User: Which surface does this antibody cover on its target, a putative phosphohistidine phosphatase from Actinomycetes?

Target: MPTLLLIRHAKSVWPHDEPDDQRRDLAPRGRRQAPEVGRWLHGSGLAPALAVVSPATRAQKTWELIAPELDAEVEVRTEPAAYAFSGEQIIDLVRALPADVECAAIVGHNPALEELAELLTGESVRLVTSALAVVQVPEFATAGDGGGTLRSAGRPASEDLQLRPF

Starting Fv: VH: QVQLLESGAELARPGASVKLSCKASGYTFRLSSMQWVRQRPGQGLEWIGAIFPRNGKTRYSQKFKGKATLTADTSSSTASMQLSSLASEDSAVYYCARGSRIMGYWGQGTSVTVSS VL: DIQMTQSPSSLSASLGGKVTITCKANQDIEDDVAWYQHKPGKGPRLLIYYNANLASGISSRFSGSGSGRDYSFSISNLEPEDAATYYCLQYMITTLTFGGGTKLEIK

This is the structural model for those sequences.
Amino acid sequence: MPTLLLIRHAKSVWPHDEPDDQRRDLAPRGRRQAPEVGRWLHGSGLAPALAVVSPATRAQKTWELIAPELDAEVEVRTEPAAYAFSGEQIIDLVRALPADVECAAIVGHNPALEELAELLTGESVRLVTSALAVVQVPEFATAGDGGGTLRSAGRPASEDLQLRPF
Amino acid sequence: QVQLLESGAELARPGASVKLSCKASGYTFRLSSMQWVRQRPGQGLEWIGAIFPRNGKTRYSQKFKGKATLTADTSSSTASMQLSSLASEDSAVYYCARGSRIMGYWGQGTSVTVSS
Amino acid sequence: DIQMTQSPSSLSASLGGKVTITCKANQDIEDDVAWYQHKPGKGPRLLIYYNANLASGISSRFSGSGSGRDYSFSISNLEPEDAATYYCLQYMITTLTFGGGTKLEIK
Repeated sequence: MPTLLLIRHAKSVWPHDEPDDQRRDLAPRGRRQAPEVGRWLHGSGLAPALAVVSPATRAQKTWELIAPELDAEVEVRTEPAAYAFSGEQIIDLVRALPADVECAAIVGHNPALEELAELLTGESVRLVTSALAVVQVPEFATAGDGGGTLRSAGRPASEDLQLRPF
Repeated sequence: QVQLLESGAELARPGASVKLSCKASGYTFRLSSMQWVRQRPGQGLEWIGAIFPRNGKTRYSQKFKGKATLTADTSSSTASMQLSSLASEDSAVYYCARGSRIMGYWGQGTSVTVSS
Repeated sequence: DIQMTQSPSSLSASLGGKVTITCKANQDIEDDVAWYQHKPGKGPRLLIYYNANLASGISSRFSGSGSGRDYSFSISNLEPEDAATYYCLQYMITTLTFGGGTKLEIK
């Protein structure tokens, strides 16, 4: 059963001189919190083999701060489809993930990630900035058809982000 | 094209119940939450609750627990809300809206009038 | 439930002008705020989500800003069709909350 990591980008800024949402950069808090995600993934044995990252600057920068903490080689794909704001816009991206990947990450945005988590698991999920959901699915190709399980969700420092033993 | 078609206006007596419906088209009904919102005359919007049609799980505003009951029928792509123990303060326009949290598509509204 | 305090409750402005509406949450809502326009006889319309993202098809005359507990919404270069009631919505937790609304009149 492959694992899907749904990672909401870290805290971002709205600078007065940046009119384009896609180019918004990380805030100081976001730059502090993003590495914590990577350290948590490393410590939990959940380093993904593939990361699909939204082209938005805040998502790219979030992944750039996560990746050094993983101590693993991760294939990174920048996918325009991950710059999505509904779960229906992003589910086909999940269904297209390679069948031989045991753990994949999507770095993206709300409400798309929260909607996707609900679609996959049937559970309502809160994903604040720098939070993640750990989801297991029977297969990527049939994601959303049932059988998805929420293993954990929250920020790395949250007691809510505790994995249960298999 | 996403469309939400709500049922027609309701006139009810105090203490009665009504059931409002919202028929959806233009998207996969079972895979997206349906929200319910009301507006009393001269008042603002109030969130009532939501349902995820595939598994029937619901969330309610604390104010509307016991007042509203949400259901969904995936075979007919129809979400429904039953309002019970109606009182004059339940007279309002009721909207359905699609989305897990962001309500991007809305019905036209159903008027409910409670009078003695 | 999270409380949203929206102000002002009403305002009047001239064509071509600019208005700003504020919402304050009783706790940090992590930029999970949306702004809606509502006109009589129609369903509400999503304008802004996640604090500052324009919804599909929405003019850049609408904008959002803020952080933490304090959020603002602005309309620039006012047009006659902007006369409406505007609402903030928090969606940081699964029980959603609208602000009290702001009625905008164009004079």

Reply: The site to consider is a patch of helices and loops, with residues numbered sequentially along each chain. All structures, and all gains or losses in binding, are computed rather than measured. Each round is compared with the parent, the best design so far.

User: Can the light-chain E30D/D31E variant out-bind the starting design?

Reply: No, it is predicted to fall short. The swap preserves charge, and neither design settles into a reliable pose, so contacts offer no explanation. The parent stays.

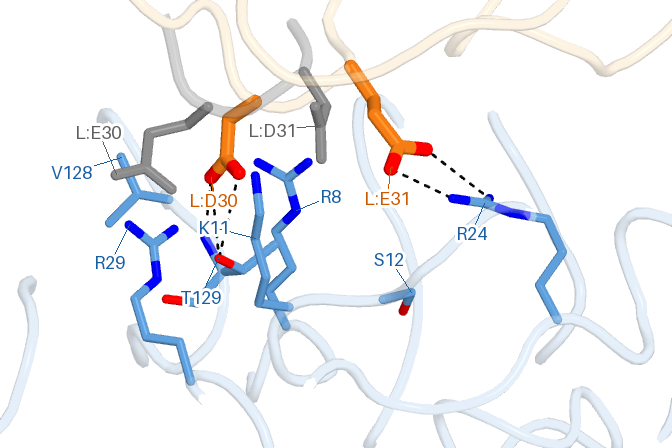
Light-chain E30D/D31E near target K11, R29 and V128, with old side chains gray, new ones orange and target residues blue. Throughout, dashed lines are the polar contacts of just the one model drawn; a bond that most other predictions lack is treated as absent in the text.

User: Up, down or flat: binding after heavy-chain L31Y/S32G with light-chain M92F?

Reply: Up, in the prediction, and a defined pose emerges. In CDR-H1, Y31 lies against target E88 and L119 and hydrogen-bonds to R95, which leucine's side chain cannot do. G32 makes no lasting contact, while F92 in CDR-L3 rests on target R126. The three share the credit and carry forward.

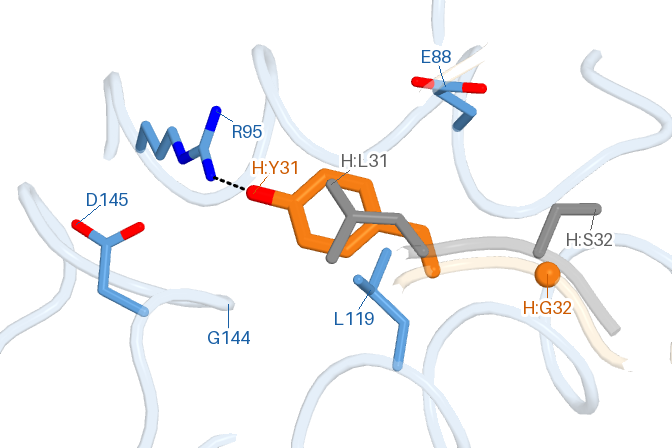
Heavy-chain L31Y/S32G near target E88, R95 and L119.

User: True or false: heavy-chain I102L with light-chain N51D binds less tightly than the parent.

Reply: False; it is modelled to bind more tightly. In CDR-H3, L102 keeps isoleucine's contact with target P111 and adds F85. In CDR-L2, N51 had no steady partner, whereas D51 forms a salt bridge with target R8 and hydrogen bonds to H9, R58, H109 and N110. An acid plausibly suits this basic pocket, though neither substitution is tested alone. Both are kept.

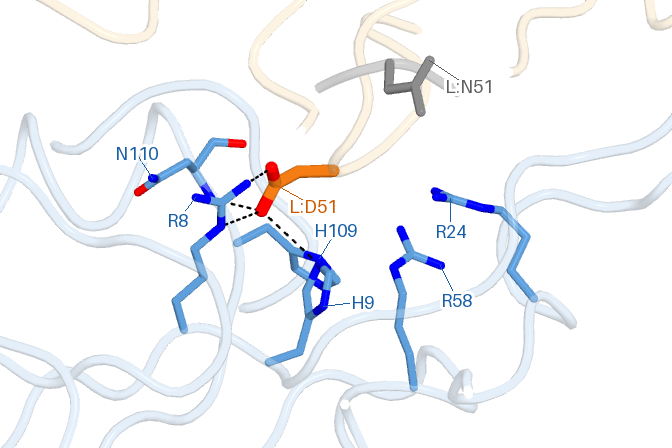
Light-chain N51D near target R8, H9, R58 and H109.

User: Is light-chain E30S/N53S/F92Y a stronger or weaker binder than the parent?

Reply: Weaker, as predicted. In CDR-L1, S30 gives up glutamate's salt bridges to target R29 and R155 and only grazes V128. S53 trades contact with target D21 for a hydrogen bond to R24, and Y92 holds R126 but loses V128. The missing salt bridges may matter, but the parent stays without any one cause being isolated.

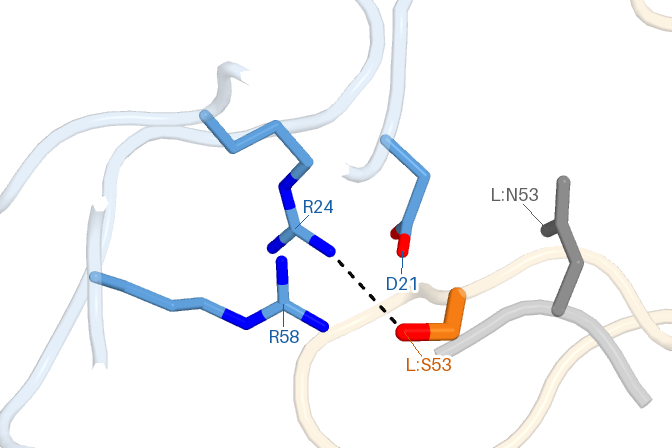
Light-chain N53S near target D21, R24 and R58.

User: Does heavy-chain G104D with light-chain Y50L/D51A strengthen or weaken the complex?

Reply: It greatly weakens the modelled complex, leaving no dependable pose. Light-chain Y50 had hydrogen-bonded to the backbone of target S12 and lain against W14 and T129. Leucine lacks its hydroxyl, A51 cannot pair with target R8, and D104 adds charge near target F85. Any of these could contribute, and none is kept.

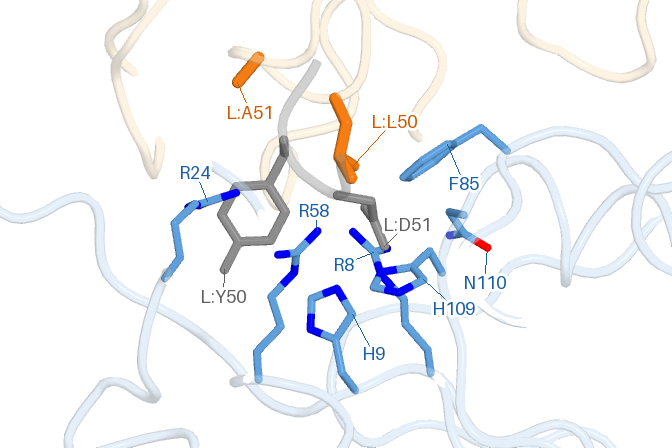
Light-chain Y50L/D51A near target R8, H9 and N110.

User: How does heavy-chain Y31W with light-chain D51K/F92E compare with the parent in affinity?

Reply: Its predicted affinity falls far short, and the pose becomes uncertain. K51 would bring positive charge toward target R8, W31 lacks the hydroxyl for target R95, and E92 removes the ring that covered R126 and V128. The parent stays.

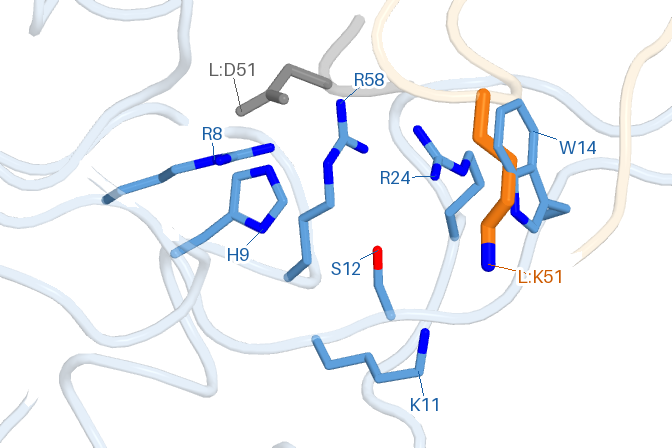
Light-chain D51K, laid onto the earlier pose, near target R8, K11 and R24.

User: Can heavy-chain Y27L/R54V with light-chain Y50R out-bind the parent?

Reply: No, it is expected to fall far short and is dropped. L27 loses only a faint touch on target E88, but V54 in CDR-H2 loses arginine's hydrogen bond to the L119 backbone. R50 merely brushes target W14 and R24, perhaps because this basic neighborhood suits tyrosine better than another positive charge.

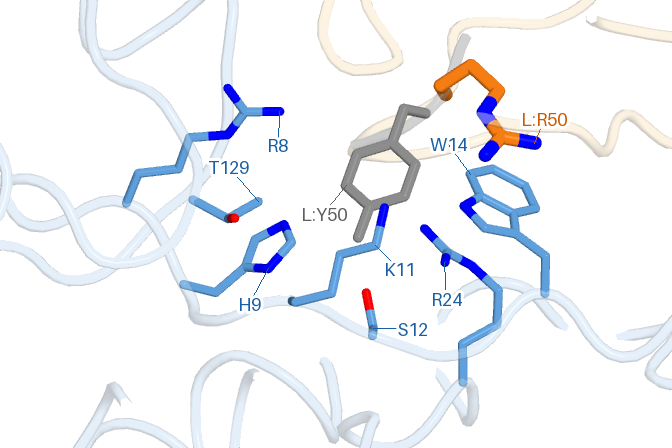
Light-chain Y50R near target S12, W14 and R24.

User: Up, down or flat: binding after light-chain E30Y?

Reply: Down, by prediction. The ring settles on target V128 and L161, which apparently does not repay the lost salt bridges to R29 and R155. The parent stays.

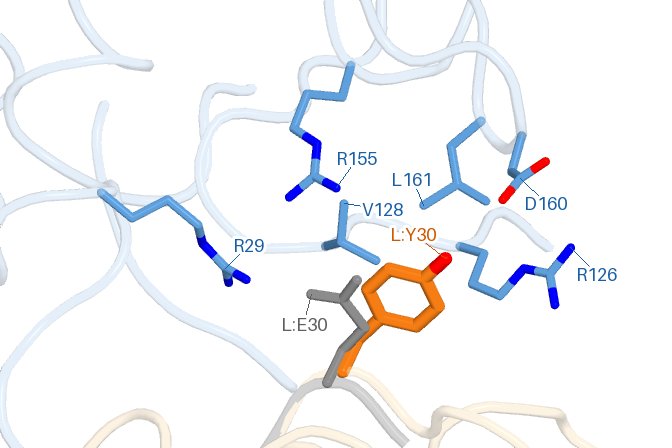
Light-chain E30Y near target R29, V128, R155 and L161.

User: True or false: heavy-chain L102D with light-chain L54E binds less tightly than the parent.

Reply: True; predicted binding is far weaker, with no reliable pose, so both are dropped. Light-chain L54 had no steady contact, while heavy-chain L102 sat on target F85 and P111. Putting a charge against that nonpolar patch is the likelier problem.

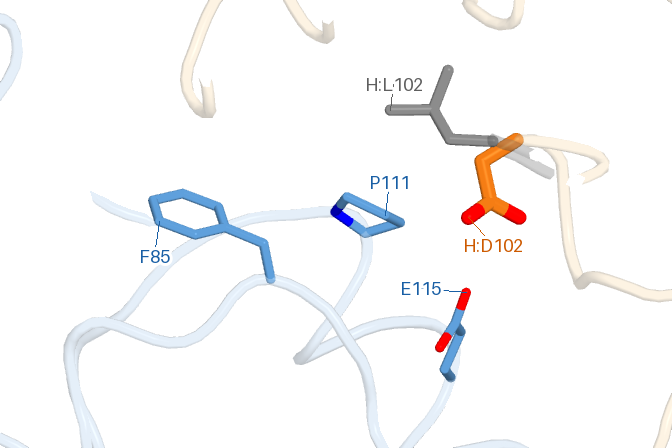
Heavy-chain L102D near target F85, P111 and E115.

User: Is light-chain A52F a stronger or weaker binder than the parent?

Reply: Weaker in the model. Alanine touched target Y83, whereas phenylalanine meets W14 and P15, and heavy-chain L102 comes off target F85. The bulkier ring seems to shift the fit, and A52 stays.

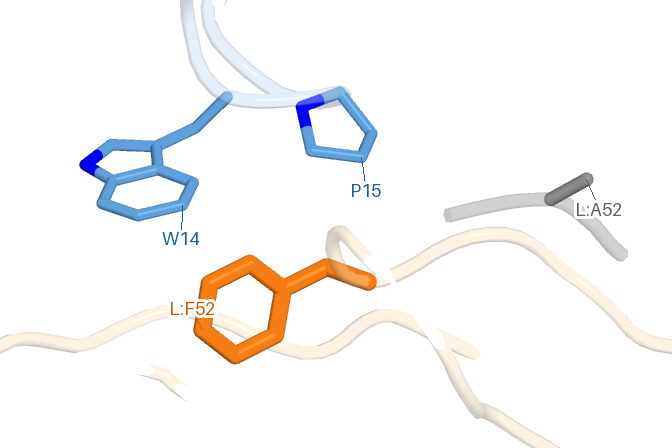
Light-chain A52F near target W14 and P15.

User: Does light-chain E30Y/Y91L/T95A strengthen or weaken the complex?

Reply: It strengthens the predicted complex, and all three carry forward. Y30 again gives up the salt bridges and covers target V128 and L161, but now also lies against R155 and hydrogen-bonds to D160. Positions 91 and 95 in CDR-L3 have no steady target contact before or after. Since E30Y alone lost ground, one or both probably help indirectly, perhaps by reshaping the loop.

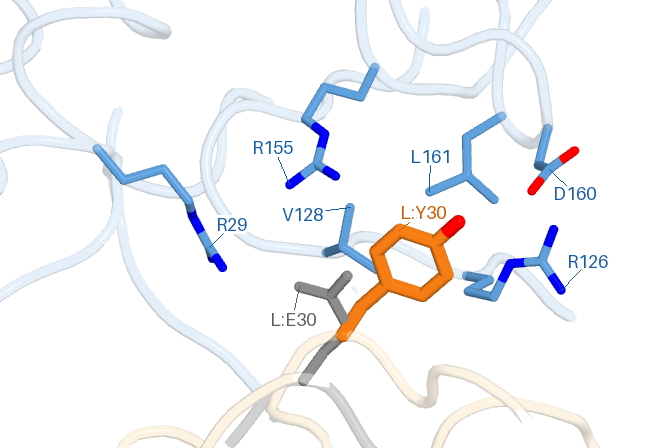
Light-chain E30Y near target V128, R155, D160 and L161.

User: How does light-chain D32S compare with the parent in affinity?

Reply: It is computed to outperform the parent and is kept. D32 paired with target R8 but also sat close to the like-charged E114, while serine only skims V128. Relieving that repulsion may outweigh losing both the R8 salt bridge and one between heavy-chain R101 and E114.

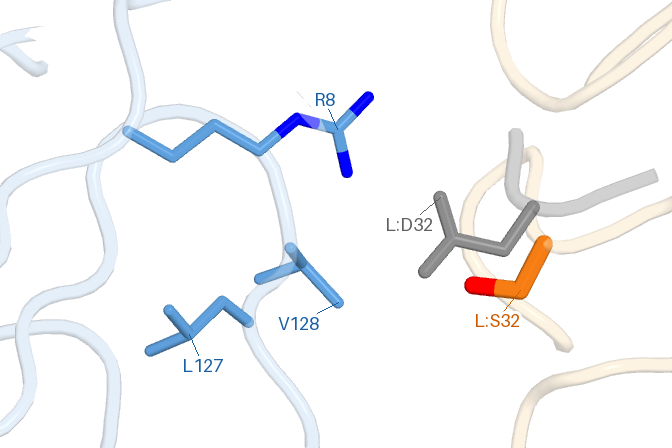
Light-chain D32S near target R8, L127 and V128.

User: Can heavy-chain G32Y/F52D/R59Q out-bind the parent?

Reply: No, it falls far short in the prediction. Unlike glycine, Y32 reaches target S86, E88 and E115. However, D52 abandons phenylalanine's contact with target E118 and G122, Q59 loses a glancing touch on E118 and S124, and heavy-chain R98 loses its salt bridge to E115. Crowding by tyrosine or an acid near E118 could be responsible. The parent stays.

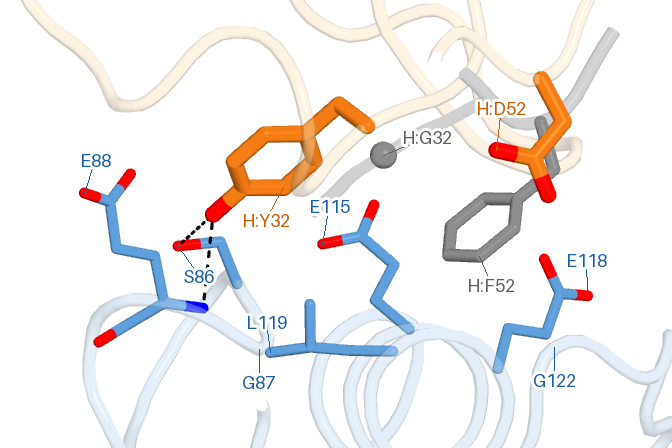
Heavy-chain G32Y/F52D near target E88, E115 and E118.

User: Up, down or flat: binding after heavy-chain R54A/L102A with light-chain A52F?

Reply: Sharply down, as modelled. A54 loses the hydrogen bonds to the backbone of target L119 and G144, and A102 no longer reaches F85 and P111. Light-chain F52 exchanges contact with target P15 for grazing K11 and W14. None is kept.

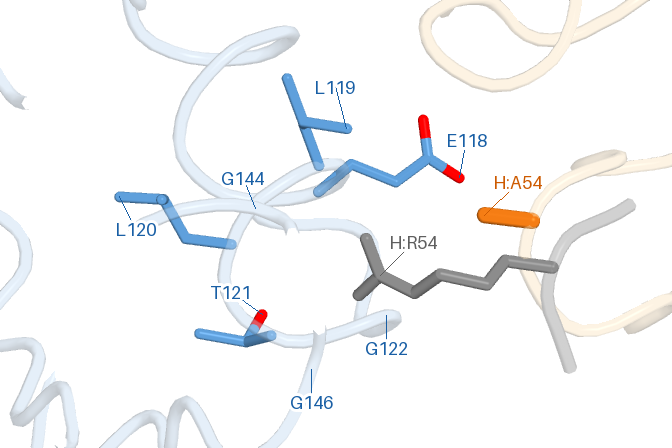
Heavy-chain R54A near target L119, G144 and G146.

User: Which design is best overall, and what does this target want?

Reply: The parent from the D32S round, predicted to bind far better than the start. It carries heavy-chain L31Y/S32G/I102L and light-chain E30Y/D32S/N51D/Y91L/M92F/T95A.

Final Fv: VH: QVQLLESGAELARPGASVKLSCKASGYTFRYGSMQWVRQRPGQGLEWIGAIFPRNGKTRYSQKFKGKATLTADTSSSTASMQLSSLASEDSAVYYCARGSRLMGYWGQGTSVTVSS VL: DIQMTQSPSSLSASLGGKVTITCKANQDIYDSVAWYQHKPGKGPRLLIYYDANLASGISSRFSGSGSGRDYSFSISNLEPEDAATYYCLQLFITALTFGGGTKLEIK

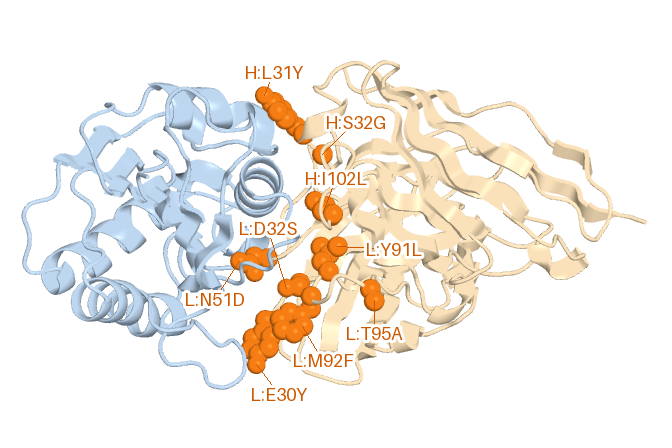
The final complex, with the target pale blue, the binder pale orange and side chains that differ from the start as orange spheres.

The predictions favor nonpolar cover for target F85 and P111, from heavy-chain L102 and light-chain Y49. Along the target's acidic stretch, they favor heavy-chain hydroxyls and a positive charge: T28 for E88, S33 and S100 for E118, and R98 for E115. Nearby, heavy-chain Y31 and F52 supply rings, and R54 bonds to the target backbone.

On the light chain, they favor acids at 31 and 51, facing target R8, K11 and R29, and tyrosine at 50, bonding to target E114. F92 covers target R126, while Y30 is favored only alongside Y91L/T95A.

The clearest things to avoid are an acid at light-chain 32 and a bulky ring at light-chain 52. Replacing light-chain Y50 or D51 or heavy-chain R54, or making heavy-chain L102 small or charged, also looks costly, though that evidence comes from combined substitutions.